Designing an antibody against a DUF982 protein

How do you grip a patch of loop where greasy side chains sit among charged ones? Leucine, valine and methionine favor being covered, while nearby arginines and acids need water or a polar partner. That is the problem posed by this site on a DUF982 domain-containing protein from Aquibium oceanicum.

Target sequence: MMKDRRFKSSIVIEPRLGRVREVRSLREAAEALLRDWPGDDLPKRQKAMATCLSALKGDVQPHRARRDFIEAAREARLLMGD

Starting antibody Fv: VH: EVQLVESGGGLVKPGGSLKLSCAASGFTFSIYKMSWVRQTPEKRLEWVAMINHNGSEKYYPDSVKGRFTISRDNAKNTLYLQMSSLRSEDTAMYYCARPSADGGLAYWGQGTLVTVSA VL: DIQMTQSPASQSASLGESVTITCLASQTISNYLAWYQQKPGKSPQLLIYAANSRADGVPSRFSGSGSGTKFSFKISSLQAEDFVSYYCQQVFSYPQTFGGGTKLEIK

In silico complex, binder last:
């Protein structure tokens, strides 16, 4: 059973120049990784998706998905604030 | 309508100090990194400082390190540049700019002029 | 520090022609290059980011190319308003240095 959980604090990404998106939860992070990334072959994107899905299943804590999402956003040059 | 409005420029003697302000509006200031860029009388552009969204990281080129301090007040939507030990080569138009996540400077203010002259 | 060598420093051209401006980085900057236009008395405006992506509202006659150390900026079919100054900037590492600029003048 998958269950959405909120992050302790939100993450801000810029998927398009001048357009920002606040990422507040596991589900929003997974959705951003699917829809907002510049490519699907970035190693940290793949890791972040796996950790987000594991956290949605309850197998890992949300803070680990948050950490991995931030590193994926930095790799893709989308990170505005964390 | 992103707006960045610089103020605080003026005439100052070498060795003097000046504090620039940049009033930001039209966006959520507290989530963006911000930069100062200057343009010399010879029209050269020089990046001067960057501060991340919460002020925990600040960067400067060697030309101003130790003399200039970038800061921000997120409650007031204001970016600052404290300049001290001013030199004639610091004479320039000073711009406030908002970088994108990629690093390009998507929005610029109109600038405030700093003249350092005896 | 990464030095950006921009050439030419000035260029004359006629309406409707095409021009190319070059920036060379002293070391690789991947695709972390921006191009700016500056009209007299105004602040710079971002035209190209990530070496080849146009910012919103930038006409298609402006284009960028390159990666690594050599970058080109091209204006096709020059319009009267294009005869102004242009700058590149590397945004790969601090200090995020600019090229020396190119002034484009009508012949």
């Amino acid at each position: 059973m998958m269950k959405d959980r909120r992050f302790k604090s939100s993450i801000v990404i810029e998927p398009r120049l001048g357009r920002v998106r606040e990422v507040r939860s596991l589900r929003e992070a997974a959705e951003a990784l699917l829809r907002d990334w510049p490519g699907d072959d970035l190693p940290k994107r793949q890791k972040a998706m796996a950790t987000c899905l594991s956290a949605l299943k309850g197998d890992v804590q949300p803070h680990r998905a948050r950490r991995d999402f931030i590193e994926a956003a930095r790799e893709a040059r989308l990170l505005m604030g964390d | 309508e992103v707006q960045l409005v610089e103020s605080g420029g003026g005439l100052v003697k070498p060795g003097g100090s000046l504090k620039l302000s940049c009033a930001a509006s039209g966006f959520t200031f507290s989530i963006y990194k911000m930069s100062w860029v200057r343009q010399t009388p010879e029209k050269r552009l020089e990046w001067v400082a960057m501060i991340n969204h919460n002020g925990s990281e600040k960067y400067y080129p060697d030309s101003v390190k130790g003399r200039f301090t970038i800061s921000r007040d997120n409650a007031k939507n204001t970016l600052y540049l404290q300049m001290s030990s001013l030199r004639s080569e610091d004479t320039a138009m000073y711009y406030c700019a908002r970088p994108s996540a990629d690093g390009g400077l998507a929005y610029w203010g109109q600038g405030t002029l700093v003249t350092v002259s005896a | 520090d990464i030095q950006m060598t921009q050439s030419p420093a000035s260029q004359s051209a006629s309406l409707g022609e095409s021009v190319t401006i070059t920036c060379l980085a002293s070391q690789t900057i991947s695709n972390y290059l921006a191009w700016y236009q500056q009209k007299p008395g105004k602040s710079p405006q971002l035209l190209i980011y990530a070496a080849n992506s146009r910012a919103d509202g930038v006409p298609s006659r402006f284009s960028g190319s390159g990666s690594g150390t050599k970058f080109s900026f091209k204006i096709s079919s020059l319009q009267a308003e294009d005869f102004v100054s242009y700058y590149c900037q590397q945004v790969f590492s601090y200090p995020q240095t600019f090229g020396g600029g190119t002034k484009l003048e009508i012949k």

All structures and outcomes here come from computation, not measurement, and real binding may differ. Binder residues are marked HC (heavy chain) or LC (light chain) and numbered sequentially along each chain; unmarked residues are the target's. Each step is compared with the reference, the best design so far.

Step 1. Do HC Asn54Asp and HC Ala106Asp impair binding? Result: no, predicted binding improves, and this becomes the reference. HC position 54, in CDR-H2, has no steady contact either way. In CDR-H3, HC Asp106 rests against Leu17 as the alanine did, but brings its negative charge close to Glu14. HC Ile31 picks up Val20, while HC Ala101 loses Met80. Like charges normally repel, so the contacts leave the gain unexplained.

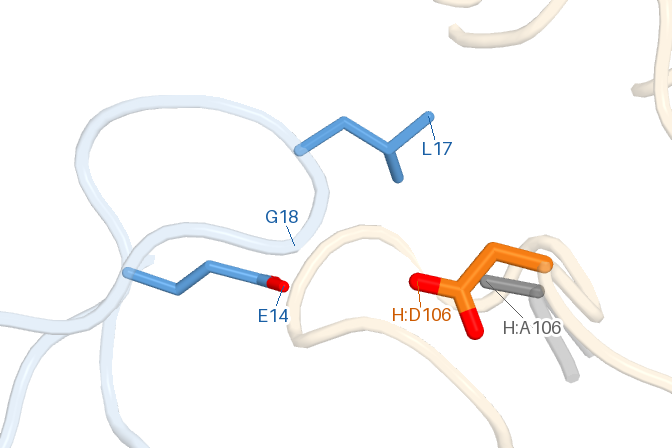
HC Ala106Asp beside Glu14, Leu17 and Gly18, with the old side chain gray, the new one orange and target residues blue. The close-ups each come from a single predicted structure, whose polar contacts are dashed; the text follows the consensus of the predictions, so the two can differ.

Step 2. Would LC Tyr32Thr and LC Val91Phe disrupt binding? Result: no, modelled binding looks about the same, and the reference stays. The pose does change. LC Tyr32, in CDR-L1, lay against Arg77, which LC Val91 in CDR-L3 only grazed. Now the threonine meets Val12 and Met80, and the phenylalanine also covers Met80, perhaps trading one nonpolar surface for another.

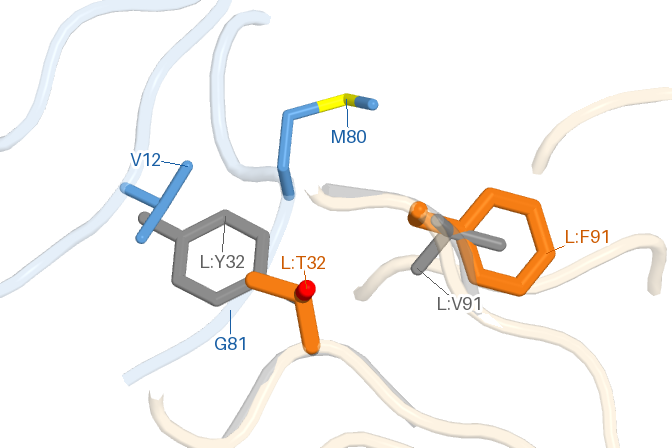
LC Tyr32Thr and LC Val91Phe near Val12 and Met80, with the old binder laid onto the new pose.

Step 3. Do HC Ser100Val, HC Asp102Gly, LC Tyr32Asn and LC Val91Thr cost us anything? Result: yes, a great deal of predicted binding. No reliable pose emerges. In the reference, HC Ser100 brushes Glu14 and Leu17, and HC Asp102 brushes Glu14 and Arg77. Removing both that acid and the tyrosine ring may leave Arg77 poorly accommodated.

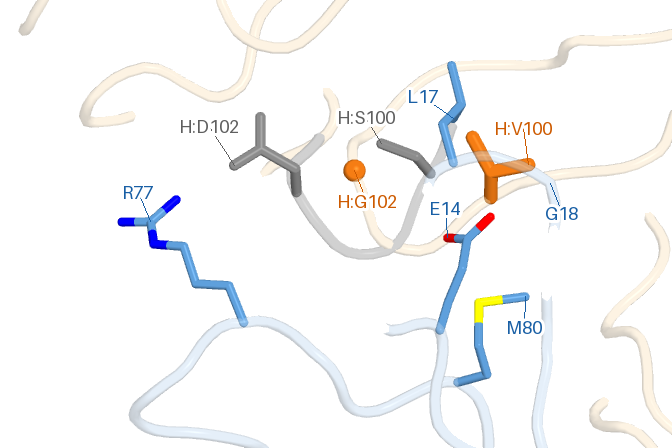
HC Ser100Val and HC Asp102Gly with Glu14, Leu17 and Arg77.

Step 4. Does the antibody bind better with HC Asp102Gln and HC Gly103Ser? Result: no, it is predicted to be far worse. The model cannot place it with confidence. Neither original residue makes a firm contact, so the cause may be lost charge near Arg77, or a CDR-H3 bend that needs glycine.

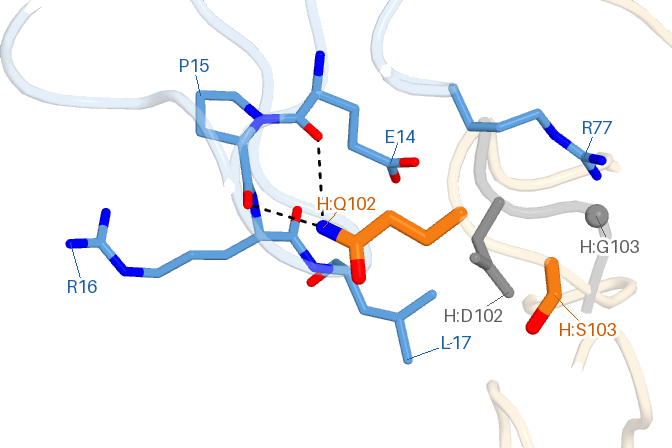
HC Asp102Gln and HC Gly103Ser near Glu14, Leu17 and Arg77.

Step 5. Do HC Ala101Asn and LC Val91Thr impair binding? Result: yes, computed binding is severely impaired, and the pose is uncertain. HC Ala101 nestles against Glu14 and Leu78 and makes a backbone hydrogen bond to Glu14. A larger residue may not fit there, though the polar threonine near Arg77 could contribute.

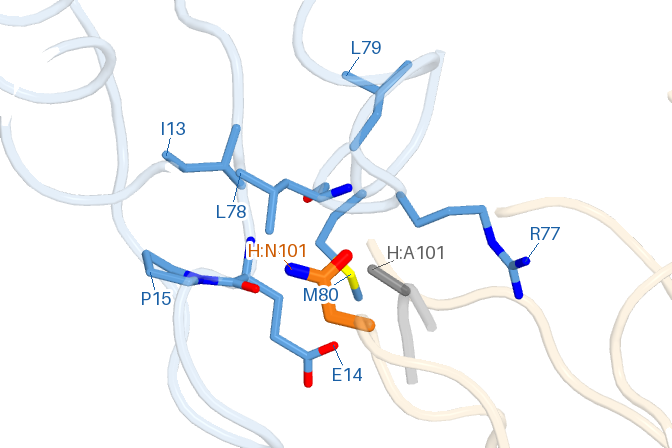
HC Ala101Asn among Glu14, Leu78 and Met80, with the variant laid onto the earlier pose.

Step 6. Would HC Ser100Asn, HC Ala101Leu, HC Gly103Arg and LC Tyr32Phe disrupt binding? Result: yes, badly, in the prediction. No dependable pose remains. Phenylalanine preserves a ring for Arg77, but three small CDR-H3 residues grow at once, plausibly crowding the loop's approach to Glu14 and Leu78.

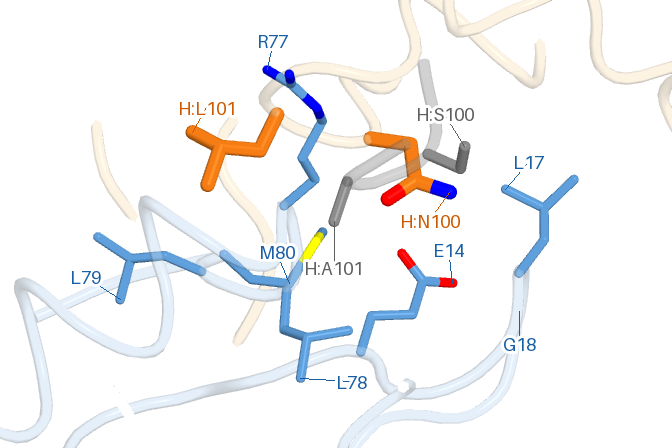
HC Ala101Leu and HC Ser100Asn with Glu14, Leu17 and Leu78.

Step 7. Do HC Tyr32Gly, HC Asp102Glu, HC Asp106Asn and LC Asp56Thr cost us anything? Result: yes, expected binding drops. The pose is unresolved. Asparagine removes the like charge beside Glu14, but glycine gives up the CDR-H1 ring that covered Met80, and threonine cannot keep the CDR-L2 salt bridge to Arg19. Those losses may outweigh any relief.

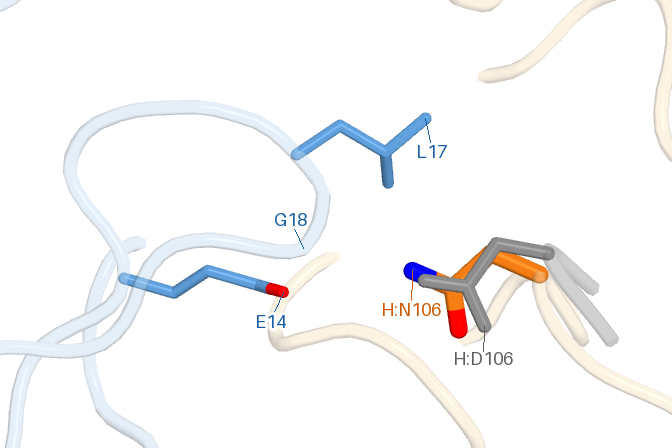
HC Asp106Asn beside Glu14, Leu17 and Gly18.

Step 8. Does the antibody bind better with HC His53Leu and HC Arg98Ser? Result: no, modelled binding is much worse, with no trustworthy pose. HC His53, in CDR-H2, sits against Gly81 and Asp82, a polar terminus that leucine probably suits less well. HC Arg98 only skims Gly18, but may support the base of CDR-H3.

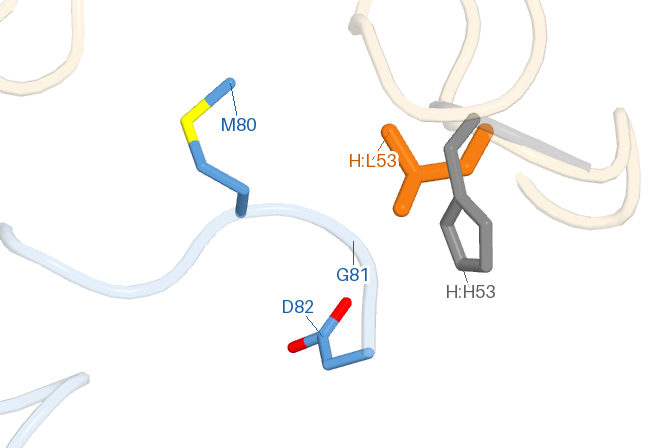
HC His53Leu by Met80, Gly81 and Asp82, with the variant laid onto the earlier pose.

Step 9. Do HC Pro99Gly and LC Tyr94Phe impair binding? Result: no, predicted binding improves greatly, and both enter the reference. Neither position, in CDR-H3 and CDR-L3 respectively, has a steady target contact before or after. Elsewhere, HC Ile31 moves from Val20 to Gly81, LC Phe92 gains a backbone hydrogen bond to Arg77, and HC Ala101 stops pressing against Glu14. The effect looks indirect: swapping rigid proline for glycine may let the loops settle differently, though the lost tyrosine hydroxyl could matter too.

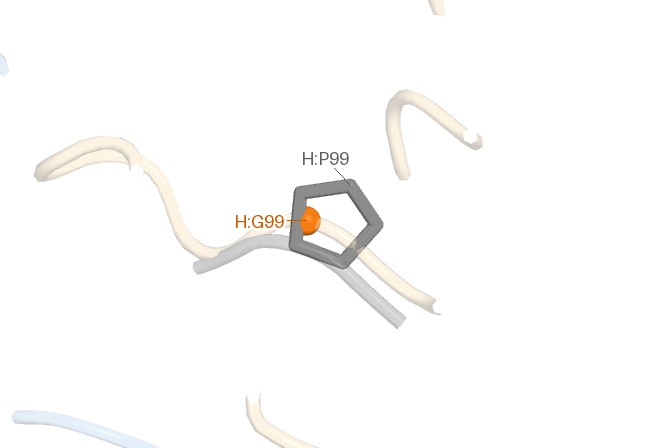
HC Pro99Gly, with no target residue close enough to be drawn.

Step 10. Would LC Ile29Val, LC Ser30Asn, LC Ala55Val and LC Ser93Gly disrupt binding? Result: no, computed binding is enhanced, and all four are carried forward. Only the CDR-L2 change makes steady contact: LC Ala55 hardly reached Leu17, whereas valine fits against it. Fuller cover of that leucine is a plausible reason, but the other changes may help shape CDR-L1 and CDR-L3.

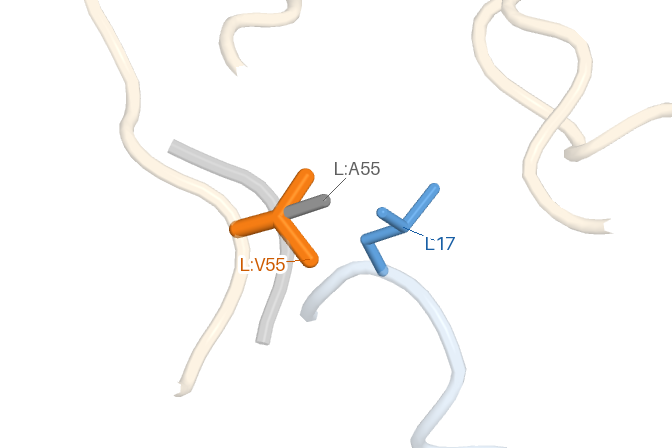
LC Ala55Val next to Leu17.

Step 11. Do HC Ile31Leu and HC Asp102Asn cost us anything? Result: yes, predicted binding falls. HC Ile31, in CDR-H1, touched Met80 and bonded backbone to backbone with Gly81; leucine instead meets Val12, Val20 and Glu22. The backbone hydrogen bond from HC Asp102 to Arg77 fades to a glancing contact. HC Tyr32 gains Gly18 and Val20, and HC Lys33 gains Met80, but LC Leu46 leaves Leu17 and the Arg19 salt bridge breaks. The new contacts apparently do not repay the old.

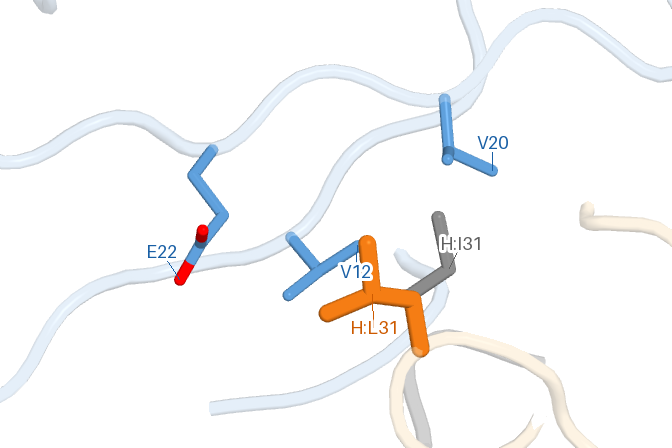
HC Ile31Leu near Val12, Val20 and Glu22, with the old binder laid onto the new pose.

Step 12. Does the antibody bind better with HC Ser100Gly and LC Tyr49Leu? Result: no, it is expected to be far worse. At LC framework position 49, leucine still contacts Leu17. HC Gly100 grazes Glu14 and Met80 instead of Glu14 and Leu17, and HC Ile31 loses both Met80 and Gly81. A second consecutive glycine may loosen CDR-H3 too much, or Leu17 may prefer a broad ring.

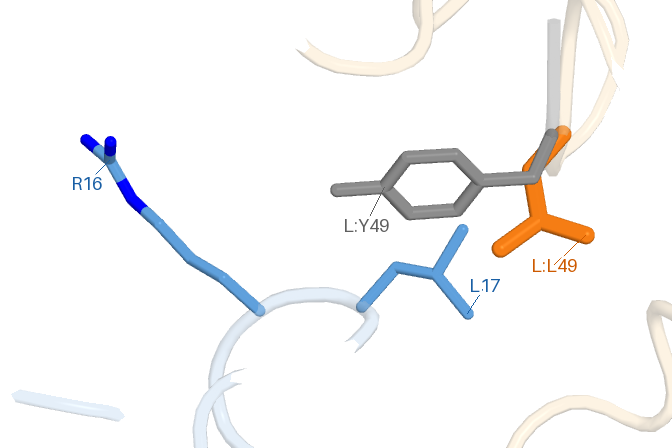
LC Tyr49Leu beside Arg16 and Leu17.

Step 13. Do HC Ser100Asp, LC Tyr32Thr, LC Val55Ala and LC Phe92Ile impair binding? Result: yes, heavily, as modelled. No convincing pose is found. The changes add an acid near Glu14, trim the cover on Leu17 and replace two aromatic residues that engaged Arg77. Any of these could hurt, although LC Thr32 was tolerated in step 2 in another pose.

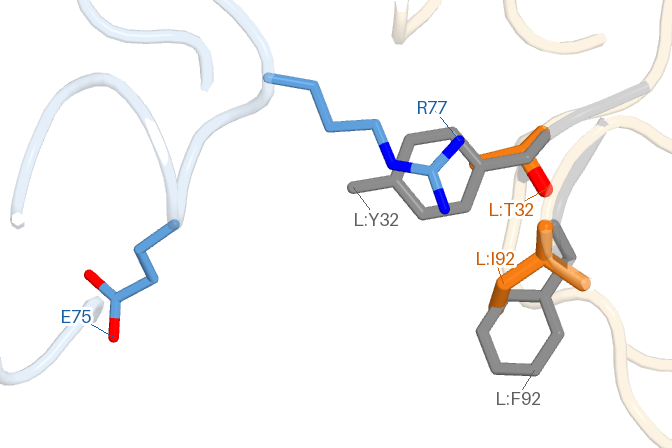
LC Tyr32Thr and LC Phe92Ile near Glu75 and Arg77, with the variant laid onto the earlier pose.

Step 14. Would HC Ser100Ile and HC Asp102Gln disrupt binding? Result: yes, the predicted disruption is large. Isoleucine makes firm contact with the Leu17 that serine only brushed, but HC Asp106 and LC Leu46 lose it, suggesting displacement. Glutamine merely skims Ala76, Arg77 and Leu78, without the backbone hydrogen bond. Renewed contacts of HC Ile31 with Val20 and HC Ala101 with Glu14 do not appear to compensate.

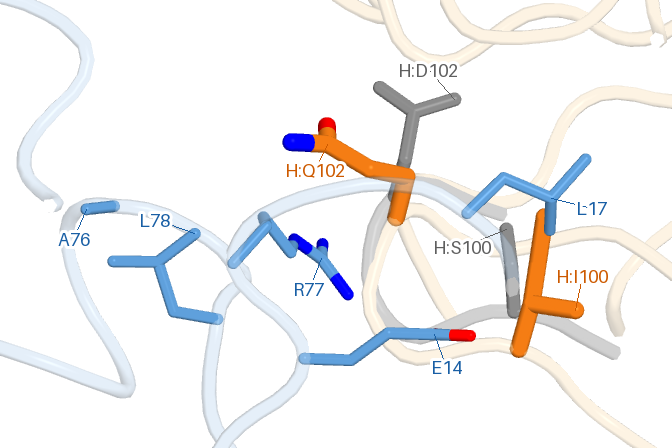
HC Asp102Gln and HC Ser100Ile with Leu17, Arg77 and Leu78.

Step 15. Do HC Asp54Tyr, HC Ala101Leu, LC Tyr32Gln and LC Tyr49Met cost us anything? Result: yes, computed binding falls sharply, leaving no clear pose. HC Asp54 had no steady contact, so the likelier causes are added bulk against Leu78 and the loss of the rings on Arg77 and Leu17.

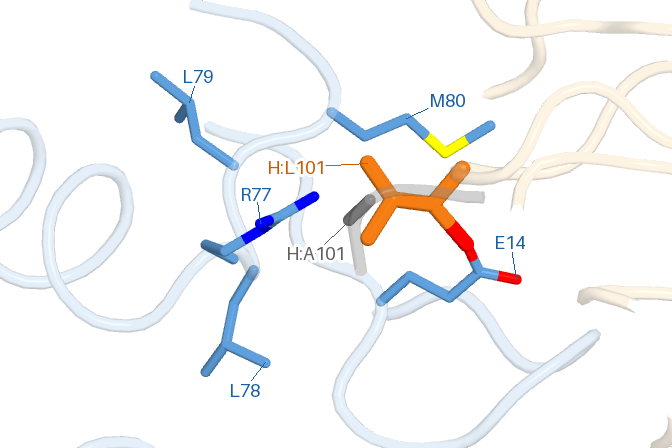
HC Ala101Leu among Glu14, Leu78 and Met80.

Step 16. Does the antibody bind better with LC Tyr32Trp and LC Val91Tyr? Result: no, predicted binding is worse. Tryptophan still lies against Arg77, LC position 91 keeps its backbone hydrogen bond to that residue, and HC Asp102 gains a backbone-to-backbone bond there. The contacts do not account for the decline.

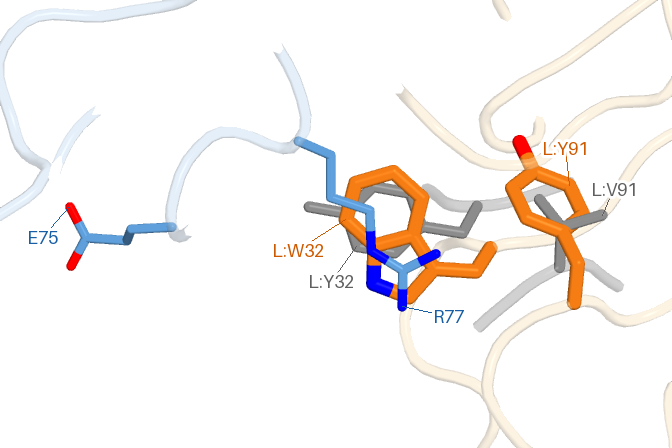
LC Tyr32Trp and LC Val91Tyr beside Glu75 and Arg77.

The best design is the reference from step 10, combining the changes of steps 1, 9 and 10. It is predicted to bind far better than the start, with moderate confidence in its interface.

Final Fv: VH: EVQLVESGGGLVKPGGSLKLSCAASGFTFSIYKMSWVRQTPEKRLEWVAMINHDGSEKYYPDSVKGRFTISRDNAKNTLYLQMSSLRSEDTAMYYCARGSADGGLDYWGQGTLVTVSA VL: DIQMTQSPASQSASLGESVTITCLASQTVNNYLAWYQQKPGKSPQLLIYAANSRVDGVPSRFSGSGSGTKFSFKISSLQAEDFVSYYCQQVFGFPQTFGGGTKLEIK

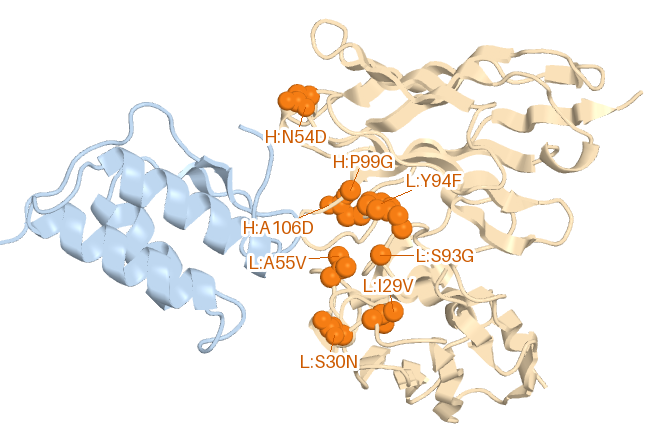
The whole final complex, with the target pale blue, the binder pale orange and side chains that differ from the start as orange spheres.

What does this target want? Changes always came in groups, so single-residue preferences are inferences. The predictions favor nonpolar cover for Leu17 from LC Leu46, LC Tyr49 and LC Val55, with an acid at LC Asp56 pairing with Arg19. Around Arg77 they favor the ring of LC Tyr32 and backbone hydrogen bonds from HC Asp102, LC Val91 and LC Phe92. At the target's tail, HC Ile31 and HC Tyr32 cover Met80, the former also bonding to the Gly81 backbone, while polar HC His53 hydrogen-bonds to Asp82.

In CDR-H3, the predictions favor small residues: HC Gly99, HC Ser100, HC Gly103, and HC Ala101 for reaching Glu14 and Leu78. HC Asp106 is tolerated against Leu17 despite the nearby Glu14. They argue against replacing HC Ser100, HC Ala101 or HC Asp102, since every variant that did so fared worse, and against adding bulk that may push established partners off the target.